Our target was a histidine-containing protein, with this sequence: MKCKVKLNTINDAGLFVAKCGEYKDVDIDYVYSRYTIDAKSIMGILSTSLDKECVVNFLSDDEKLCNQFKEDIRLWIVEE

Our starting binder was this antibody Fv: VH: EVTLKESGPALVKPTQTLTLTCTFSGFSMTEVLVQVGWIRQPPGKALEWLANIWWNDEIYYNPSLKNRLTISKDTSKNQVVLTMTNMDPVDTATYYCARLLYGYFAVWGQGTMVTVSS VL: DIQMTQSPSSLSASVGDRVTITCLASEDIRLYLAWYQQKPGKAPKLLIYAAGWLQSGVPSRFSGSGSGTDYTLTISSLQPEDFATYYCQQMYGYPYTFGGGTKVEIK

Backbone model:
Amino acid sequence: MKCKVKLNTINDAGLFVAKCGEYKDVDIDYVYSRYTIDAKSIMGILSTSLDKECVVNFLSDDEKLCNQFKEDIRLWIVEE
Amino acid sequence: EVTLKESGPALVKPTQTLTLTCTFSGFSMTEVLVQVGWIRQPPGKALEWLANIWWNDEIYYNPSLKNRLTISKDTSKNQVVLTMTNMDPVDTATYYCARLLYGYFAVWGQGTMVTVSS
Amino acid sequence: DIQMTQSPSSLSASVGDRVTITCLASEDIRLYLAWYQQKPGKAPKLLIYAAGWLQSGVPSRFSGSGSGTDYTLTISSLQPEDFATYYCQQMYGYPYTFGGGTKVEIK
Repeated sequence: MKCKVKLNTINDAGLFVAKCGEYKDVDIDYVYSRYTIDAKSIMGILSTSLDKECVVNFLSDDEKLCNQFKEDIRLWIVEE
Repeated sequence: EVTLKESGPALVKPTQTLTLTCTFSGFSMTEVLVQVGWIRQPPGKALEWLANIWWNDEIYYNPSLKNRLTISKDTSKNQVVLTMTNMDPVDTATYYCARLLYGYFAVWGQGTMVTVSS
Repeated sequence: DIQMTQSPSSLSASVGDRVTITCLASEDIRLYLAWYQQKPGKAPKLLIYAAGWLQSGVPSRFSGSGSGTDYTLTISSLQPEDFATYYCQQMYGYPYTFGGGTKVEIK
């Protein structure tokens, strides 16, 4: 499952990483330009320029988990 | 367990400088994304945010009080210090320090009442 | 600065009642809102963050909802320990600002 997100502040990055960490059995990629970053790594996310649209890959086919994840990150989802 | 405690004078005269110390335990200002902030509440009135200091030394002040406030930290002592200059009776309030998590005031100290009067 | 307007300023209710408190922001705050409970002589306690997420250890009878400029705190079945003053607070932008408070009293 893919969605676009925008993390505007360091606080957003912290909360986003914390929410991603709740999914222990699902790999989650944060794609910034041509770089793929572990969405569960606060230091990885902070190494990017915040306030830009990025793609999040939630690597699961479980529809229930995907819907729950979309709800957990709803603050940052960019509509398109 | 995270705790915070405010200390400082209970009575300050007009024009004097107030210095408040927040001493905390259960976390360190070396932890990534940790913030400590100050909030005040005049008797019977709403809460007012004063200042935050971040683990990486970033500082934010309430613009209405910017020229009067200074916040600093001593990471080795687990302390954050707030100084407010030119105190006035309207500054009479309970002063709280709090740990912020993701920008939210997650854990508060008990507060210290500061009265400004002649 | 973003102004937060809370209503009502006070209300009286009985144990078991459903209570709702509203908070209006002067501009869209995009779910960057928290709710706090404060009892007399005590510091505030965080209940709800991100408009609708329950802080750890907070009873499930508390819930938050809303979007844009309009936000609501609901207590589904009021308990004796819930008589307190409730504050909303936005963290969408500096300076962080609080609502004026809602005092919930025993009827």

Numbering runs sequentially along each chain; antibody residues carry VH or VL, and unprefixed residues are the target's. Every structure and binding effect I describe was predicted by computer, and none was measured in the laboratory.

The site combined a helical surface with a neighbouring loop. On the helices lay hydrophobic I10, L15, I42 and M43, small G14 and A18, and polar N11, D12 and K19. The loop presented R74 and L75. At the start, VH sat on the helices, while VL reached from D12 and K19 across to the loop. I will call the best design at any moment the template; each candidate was made from it and compared with it.

We began with VL W53P, at a tryptophan that lay against L15, K19, D72, R74 and L75. For this variant, predicted affinity fell sharply relative to the template. No reliable complex emerged. Proline probably gave up a broad contact surface, and may also have distorted the antibody loop.

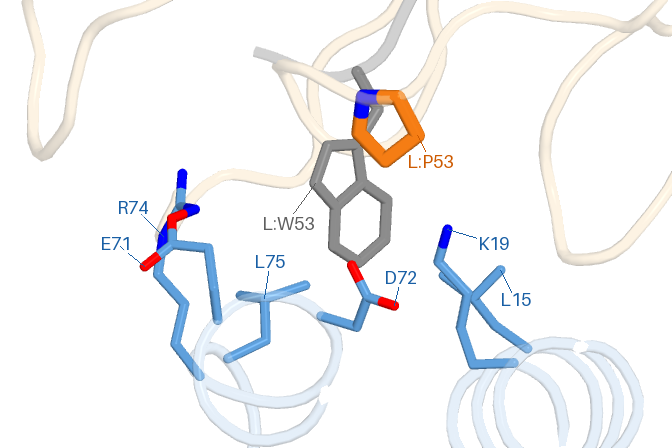
VL W53P near L15, K19, D72, R74 and L75, with the old side chain gray, the new one orange and target residues blue. In every panel, a dashed line is a polar contact in that particular model; some don't hold up in repeat predictions, and the text doesn't count them.

Next came VH V32I + VH Y102R + VL G52I. The valine touched M43, the tyrosine covered G14, L15 and A18, and the glycine had no consistent partner. These mutations yielded a binder expected to grip far less firmly. It could not be placed with confidence; a charge on that nonpolar patch was one suspect, but no mutation was isolated.

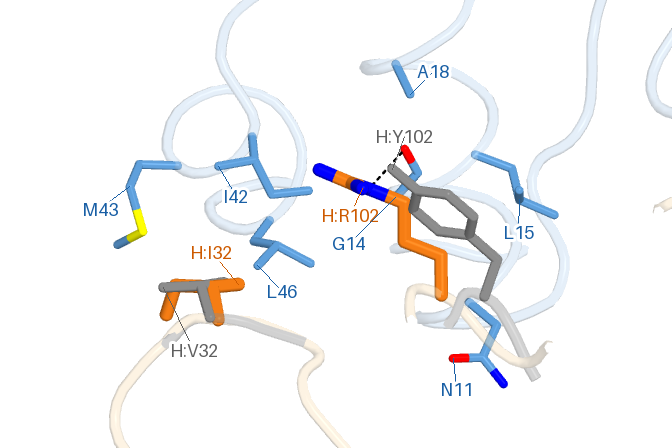
VH Y102R and VH V32I, with G14, L15, A18, I42 and M43.

VH L33V + VL Y32V + VL W53Y changed a leucine resting on I10, G14 and I42, a tyrosine that hydrogen-bonded to D12 and touched L75, and the tryptophan beside K19 and R74. Modelling suggested that the combination greatly loosened binding. The pose was uncertain. All the side chains had shrunk, so several supports may have gone at once.

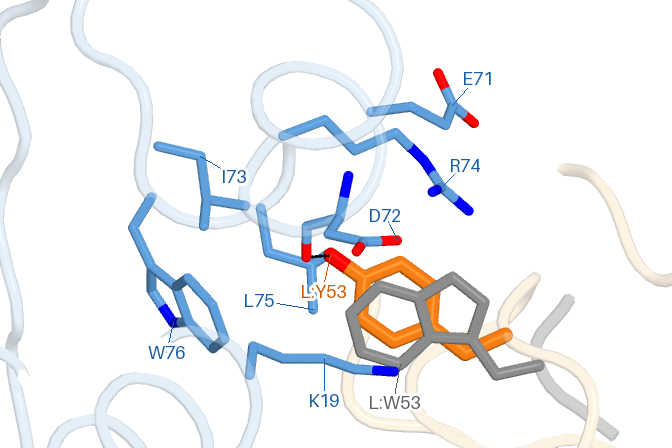
VL W53Y, with K19, D72, R74 and L75.

In VH V32W + VH L33N + VL L31I, the old residues touched, respectively, M43, the patch around I10 and I42, and L75. Applied to the template, the set strongly disfavored predicted binding. Without a trustworthy structure, I could only suspect crowding by tryptophan or a polar asparagine on a hydrophobic surface.

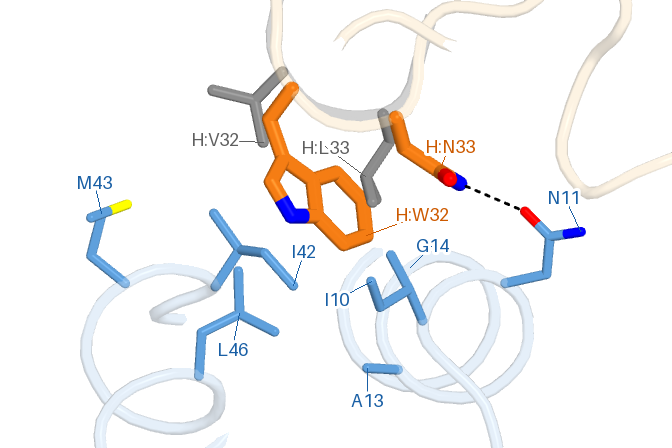
VH V32W and VH L33N, with I10, G14, I42, M43 and L46.

VL Y32H replaced only the tyrosine that hydrogen-bonded to D12 and leaned on D12 and L75. This variant was expected to bind more strongly, and it became the template. Histidine kept the hydrogen bond without that packing. Elsewhere, VL Y96 gained a hydrogen bond to N11, and VH L33 lost touch with I10. Perhaps the smaller ring let the antibody settle differently while still satisfying the aspartate.

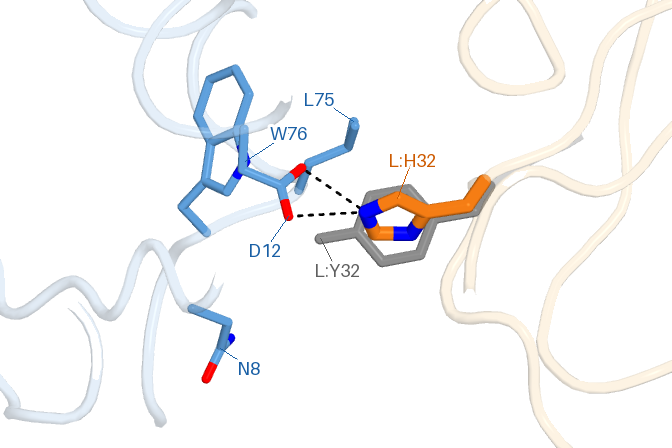
VL Y32H, with N8, D12, L75 and W76.

VL L31W enlarged a leucine that rested on L75. The variant showed essentially unchanged binding in the prediction, and was not kept. Tryptophan reached both R74 and L75, but VL W53 lost its contact with R74, so one contact may simply have been traded for another.

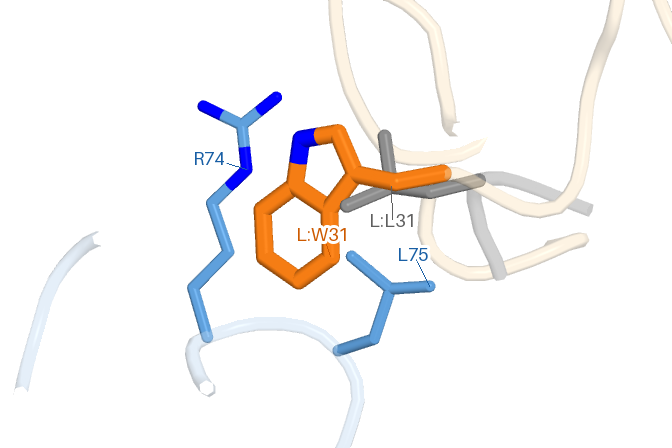
VL L31W beside R74 and L75.

Then came VH L33I + VL H32N + VL Y96L. The leucine touched I42, while the histidine and tyrosine hydrogen-bonded to D12 and N11, respectively. Computed affinity dropped steeply relative to the template. There was no dependable pose to inspect. Leucine could not replace the tyrosine's hydroxyl, although the other mutations may have mattered as much.

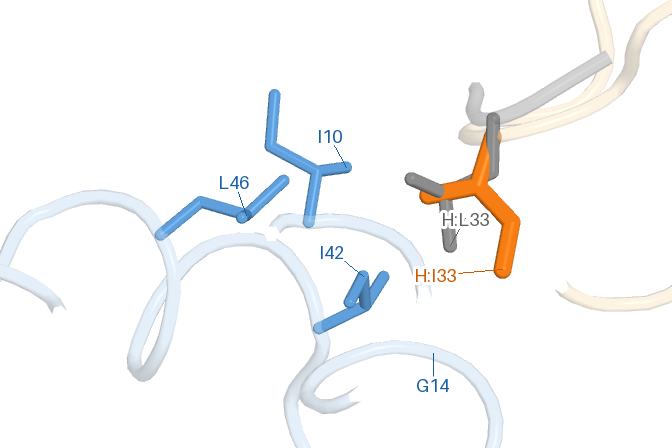
VH L33I, with I10, G14, I42 and L46.

VL H32R exchanged the histidine bonded to D12 for a longer, positive side chain. It yielded a binder predicted to grip about as firmly as the template, which kept its histidine. Arginine formed a salt bridge with D12 and a hydrogen bond to the L75 backbone. The cost of ordering and partly burying it may have offset those gains.

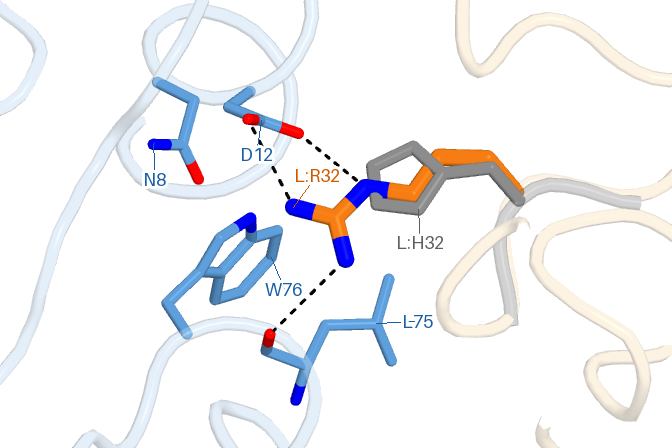
VL H32R, with N8, D12, L75 and W76.

VL W53F trimmed the aromatic side chain that now lay against L15, K19, D72 and R74. The modelled complex suggested no real change in binding, so the template stood. Phenylalanine lost L15 but retained the rest. Apparently the full tryptophan ring was dispensable.

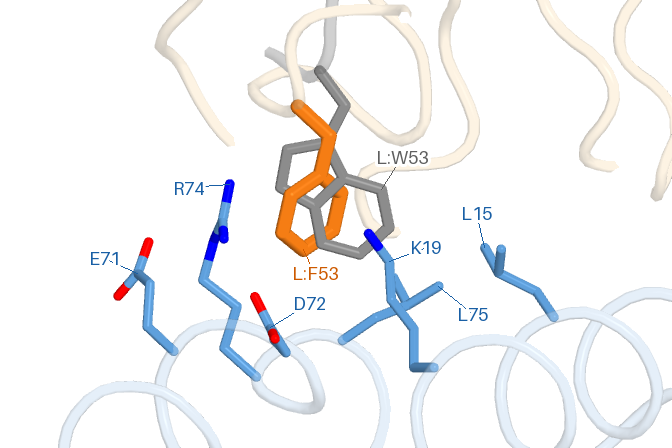
VL W53F, with L15, K19, D72 and R74.

VL W53R put a positive charge in place of that same tryptophan, among K19, D72 and R74. Applied to the template, it disfavored binding in the model. Arginine made a salt bridge with D72 and hydrogen bonds to the E71 and D72 backbone, but it also came close to K19. Repulsion there, along with lost packing, probably outweighed the new bonds.

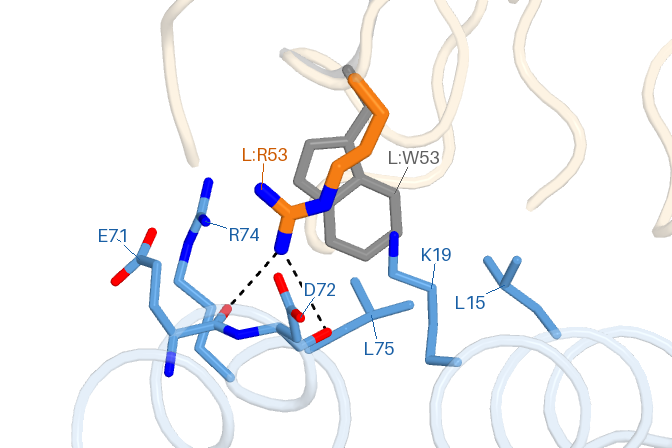
VL W53R, with K19, E71, D72 and R74.

With VH Y102T, we turned to the tyrosine lying over G14 and L15. This variant was predicted to bind far more weakly than the template. Threonine still touched both residues and added N11, so the contacts alone did not explain the loss. A broad ring may cover the flat surface at a helical glycine better than a short, branched side chain.

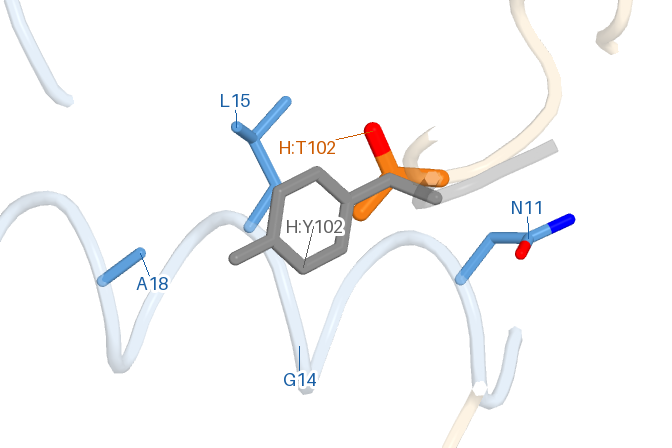
VH Y102T, with N11, G14, L15 and A18.

VH Y102H tried histidine at the same position over G14 and L15. The variant showed reduced computed binding, though the loss was smaller than with threonine. Histidine kept both contacts and hydrogen-bonded to the L15 backbone. I inferred that a ring helped, and that a larger, less polar one suited this patch better.

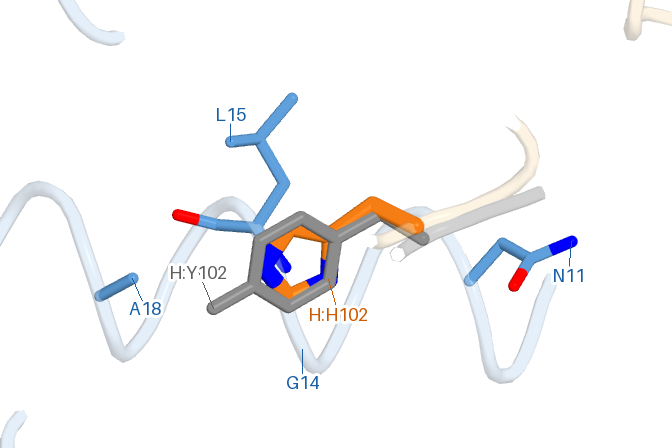
VH Y102H, with N11, G14, L15 and A18.

Next door, VH G103T added a side chain to a glycine whose backbone hydrogen-bonded to N11. Predicted affinity fell a long way below the template's. No convincing bound arrangement was found. Threonine may have lacked room, or resisted a backbone shape that glycine adopts easily.

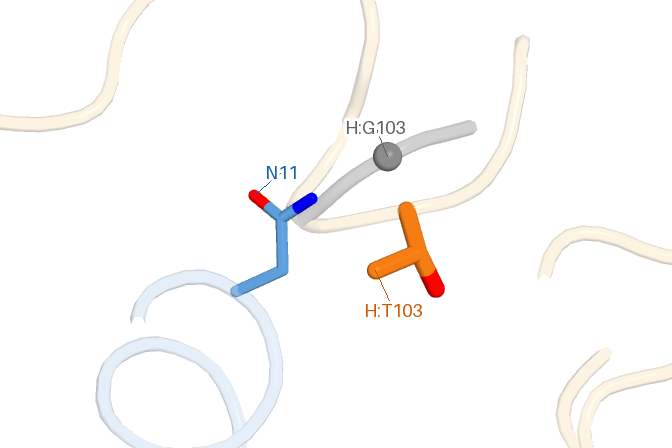
VH G103T beside N11.

VH W54L replaced a tryptophan pressed against I10 and N11. It yielded a binder expected to grip more firmly, and the mutation joined VL Y32H in the template. Leucine only grazed I10, while VH L33 gained contact with G14. Removing bulk may have let neighbouring residues seat better; the leucine's own contacts did not account for the gain.

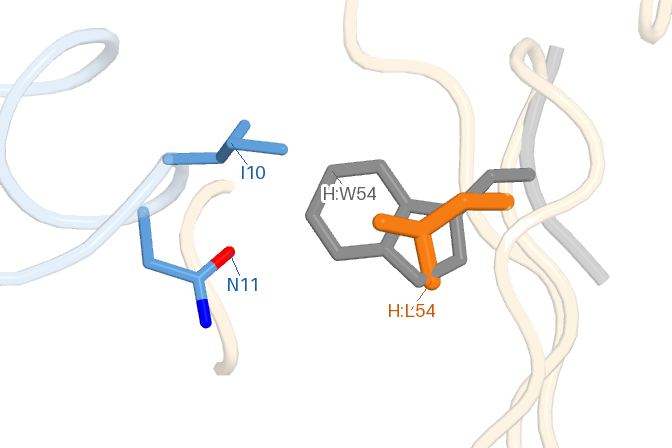
VH W54L beside I10 and N11.

VH V32I, now on its own, extended a valine that touched I42 and M43. The modelled complex suggested that binding stayed about level, and the template was retained. Isoleucine reached L46 as well, but a little more hydrophobic contact apparently bought nothing here.

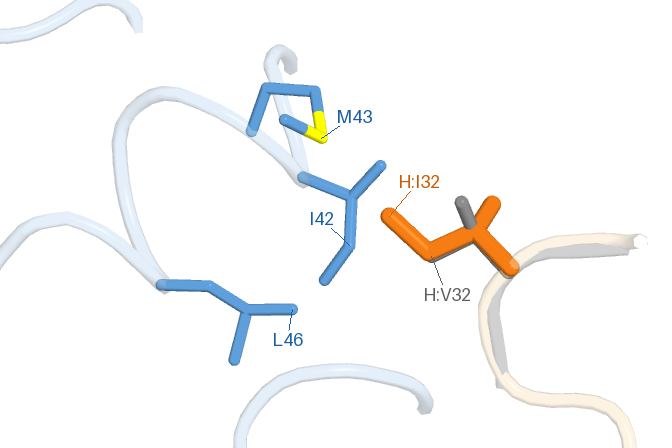
VH V32I, with I42, M43 and L46.

In VH V32L + VL L31Y + VL W53D, the valine had touched I42 and M43, the leucine R74 and L75, and the tryptophan L15, K19, D72 and R74. Applied to the template, the set favored predicted binding, and all of it was carried forward. The new leucine and tyrosine kept their predecessors' partners, while aspartate formed salt bridges with K19 and R74. Elsewhere, VH L33 let go of G14, and VH W55 of L46. Charge complementarity was an appealing explanation, given arginine's result at VL position 53, but aspartate was never tested alone.

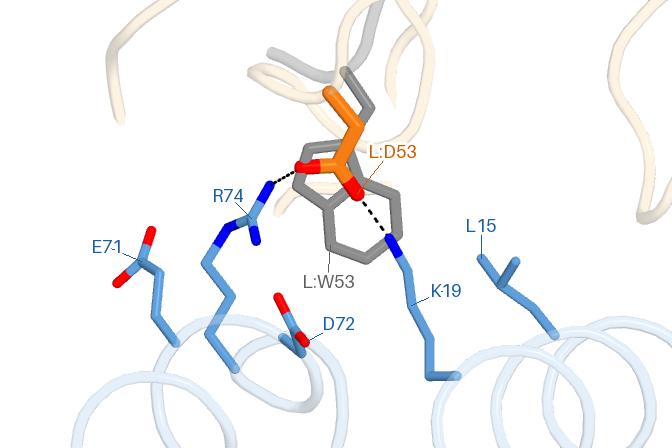
VL W53D, with L15, K19, D72 and R74.

VL H32M replaced the histidine that hydrogen-bonded to D12 and, in this template, touched L75. The variant was expected to bind much more weakly. Methionine merely brushed D12, L75 and W76, and VH L32 lost I42. Most likely, the aspartate needed the hydrogen-bond donor that tyrosine, histidine and arginine had each supplied.

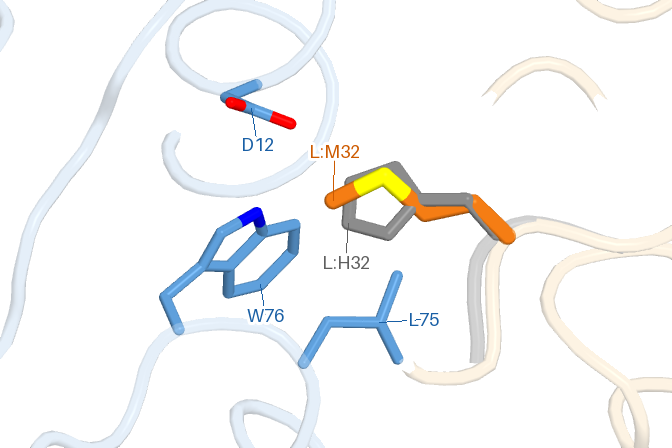
VL H32M, with D12, L75 and W76.

VH L33I + VH Y102R + VL G52L changed the leucine on I10 and I42, the tyrosine over G14, L15 and A18, and a glycine that just reached R74. The variant showed greatly reduced binding in the prediction. Isoleucine kept its partners and the new leucine rested on R74, but arginine left G14 uncovered. That fitted the other losses on replacing VH Y102, without clearing the accompanying mutations.

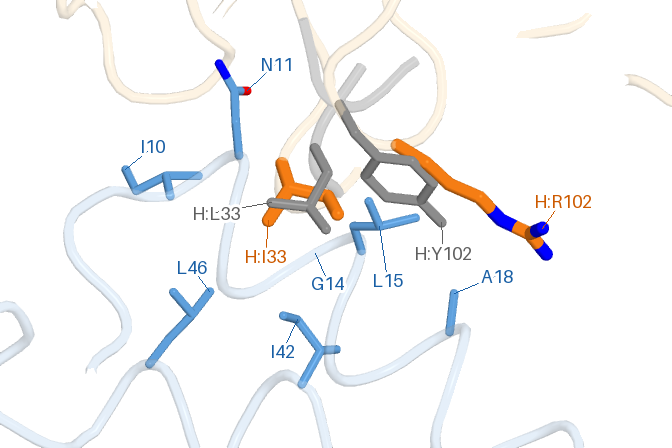
VH Y102R and VH L33I, with I10, G14, L15, A18 and I42.

The best design overall thus carried VH V32L + VH W54L + VL L31Y + VL Y32H + VL W53D. It was predicted to bind far better than the start, with a confidently modelled interface.

Here was its sequence: VH: EVTLKESGPALVKPTQTLTLTCTFSGFSMTELLVQVGWIRQPPGKALEWLANILWNDEIYYNPSLKNRLTISKDTSKNQVVLTMTNMDPVDTATYYCARLLYGYFAVWGQGTMVTVSS VL: DIQMTQSPSSLSASVGDRVTITCLASEDIRYHLAWYQQKPGKAPKLLIYAAGDLQSGVPSRFSGSGSGTDYTLTISSLQPEDFATYYCQQMYGYPYTFGGGTKVEIK

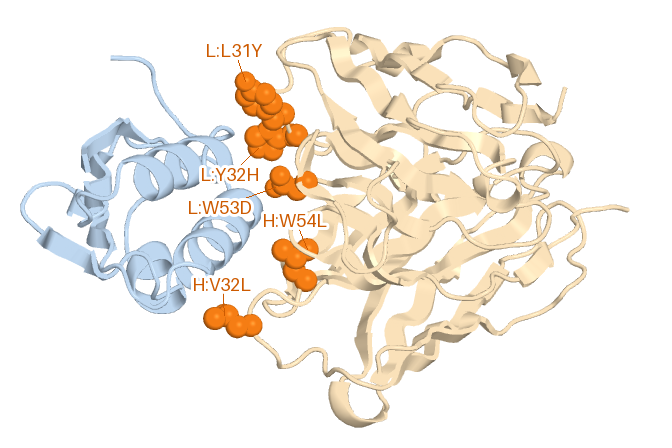
The whole final complex, with the target pale blue, the binder pale orange and side chains that differ from the start as orange spheres.

So what did this target want? Around N11 and D12, the predictions favored hydrogen-bonding partners: VH Q35 and VL Y96 for the asparagine, and a donor at VL position 32 for the aspartate. There, histidine beat tyrosine, and arginine did about as well as histidine. Over G14, L15 and A18, they favored the broad aromatic ring of VH Y102, with glycine kept next to it.

The hydrophobic surface of I10, I42 and M43 was covered by VH L32, VH L33 and VH W55, while VH position 54 did better with leucine than with tryptophan. At the target's loop, VL Y31 and VL A50 engaged R74 and L75, and VL R30 bonded to the I77 backbone. Between K19 and R74, VL position 53 accepted tryptophan or phenylalanine, and held an aspartate in the best combination.

The predictions argued against proline or a positive charge at VL position 53, a side chain at VL position 32 that could not donate to D12, a smaller residue at VH position 102, and threonine at VH position 103. Extra contacts alone were a poor guide: several candidates added them with no gain in predicted binding.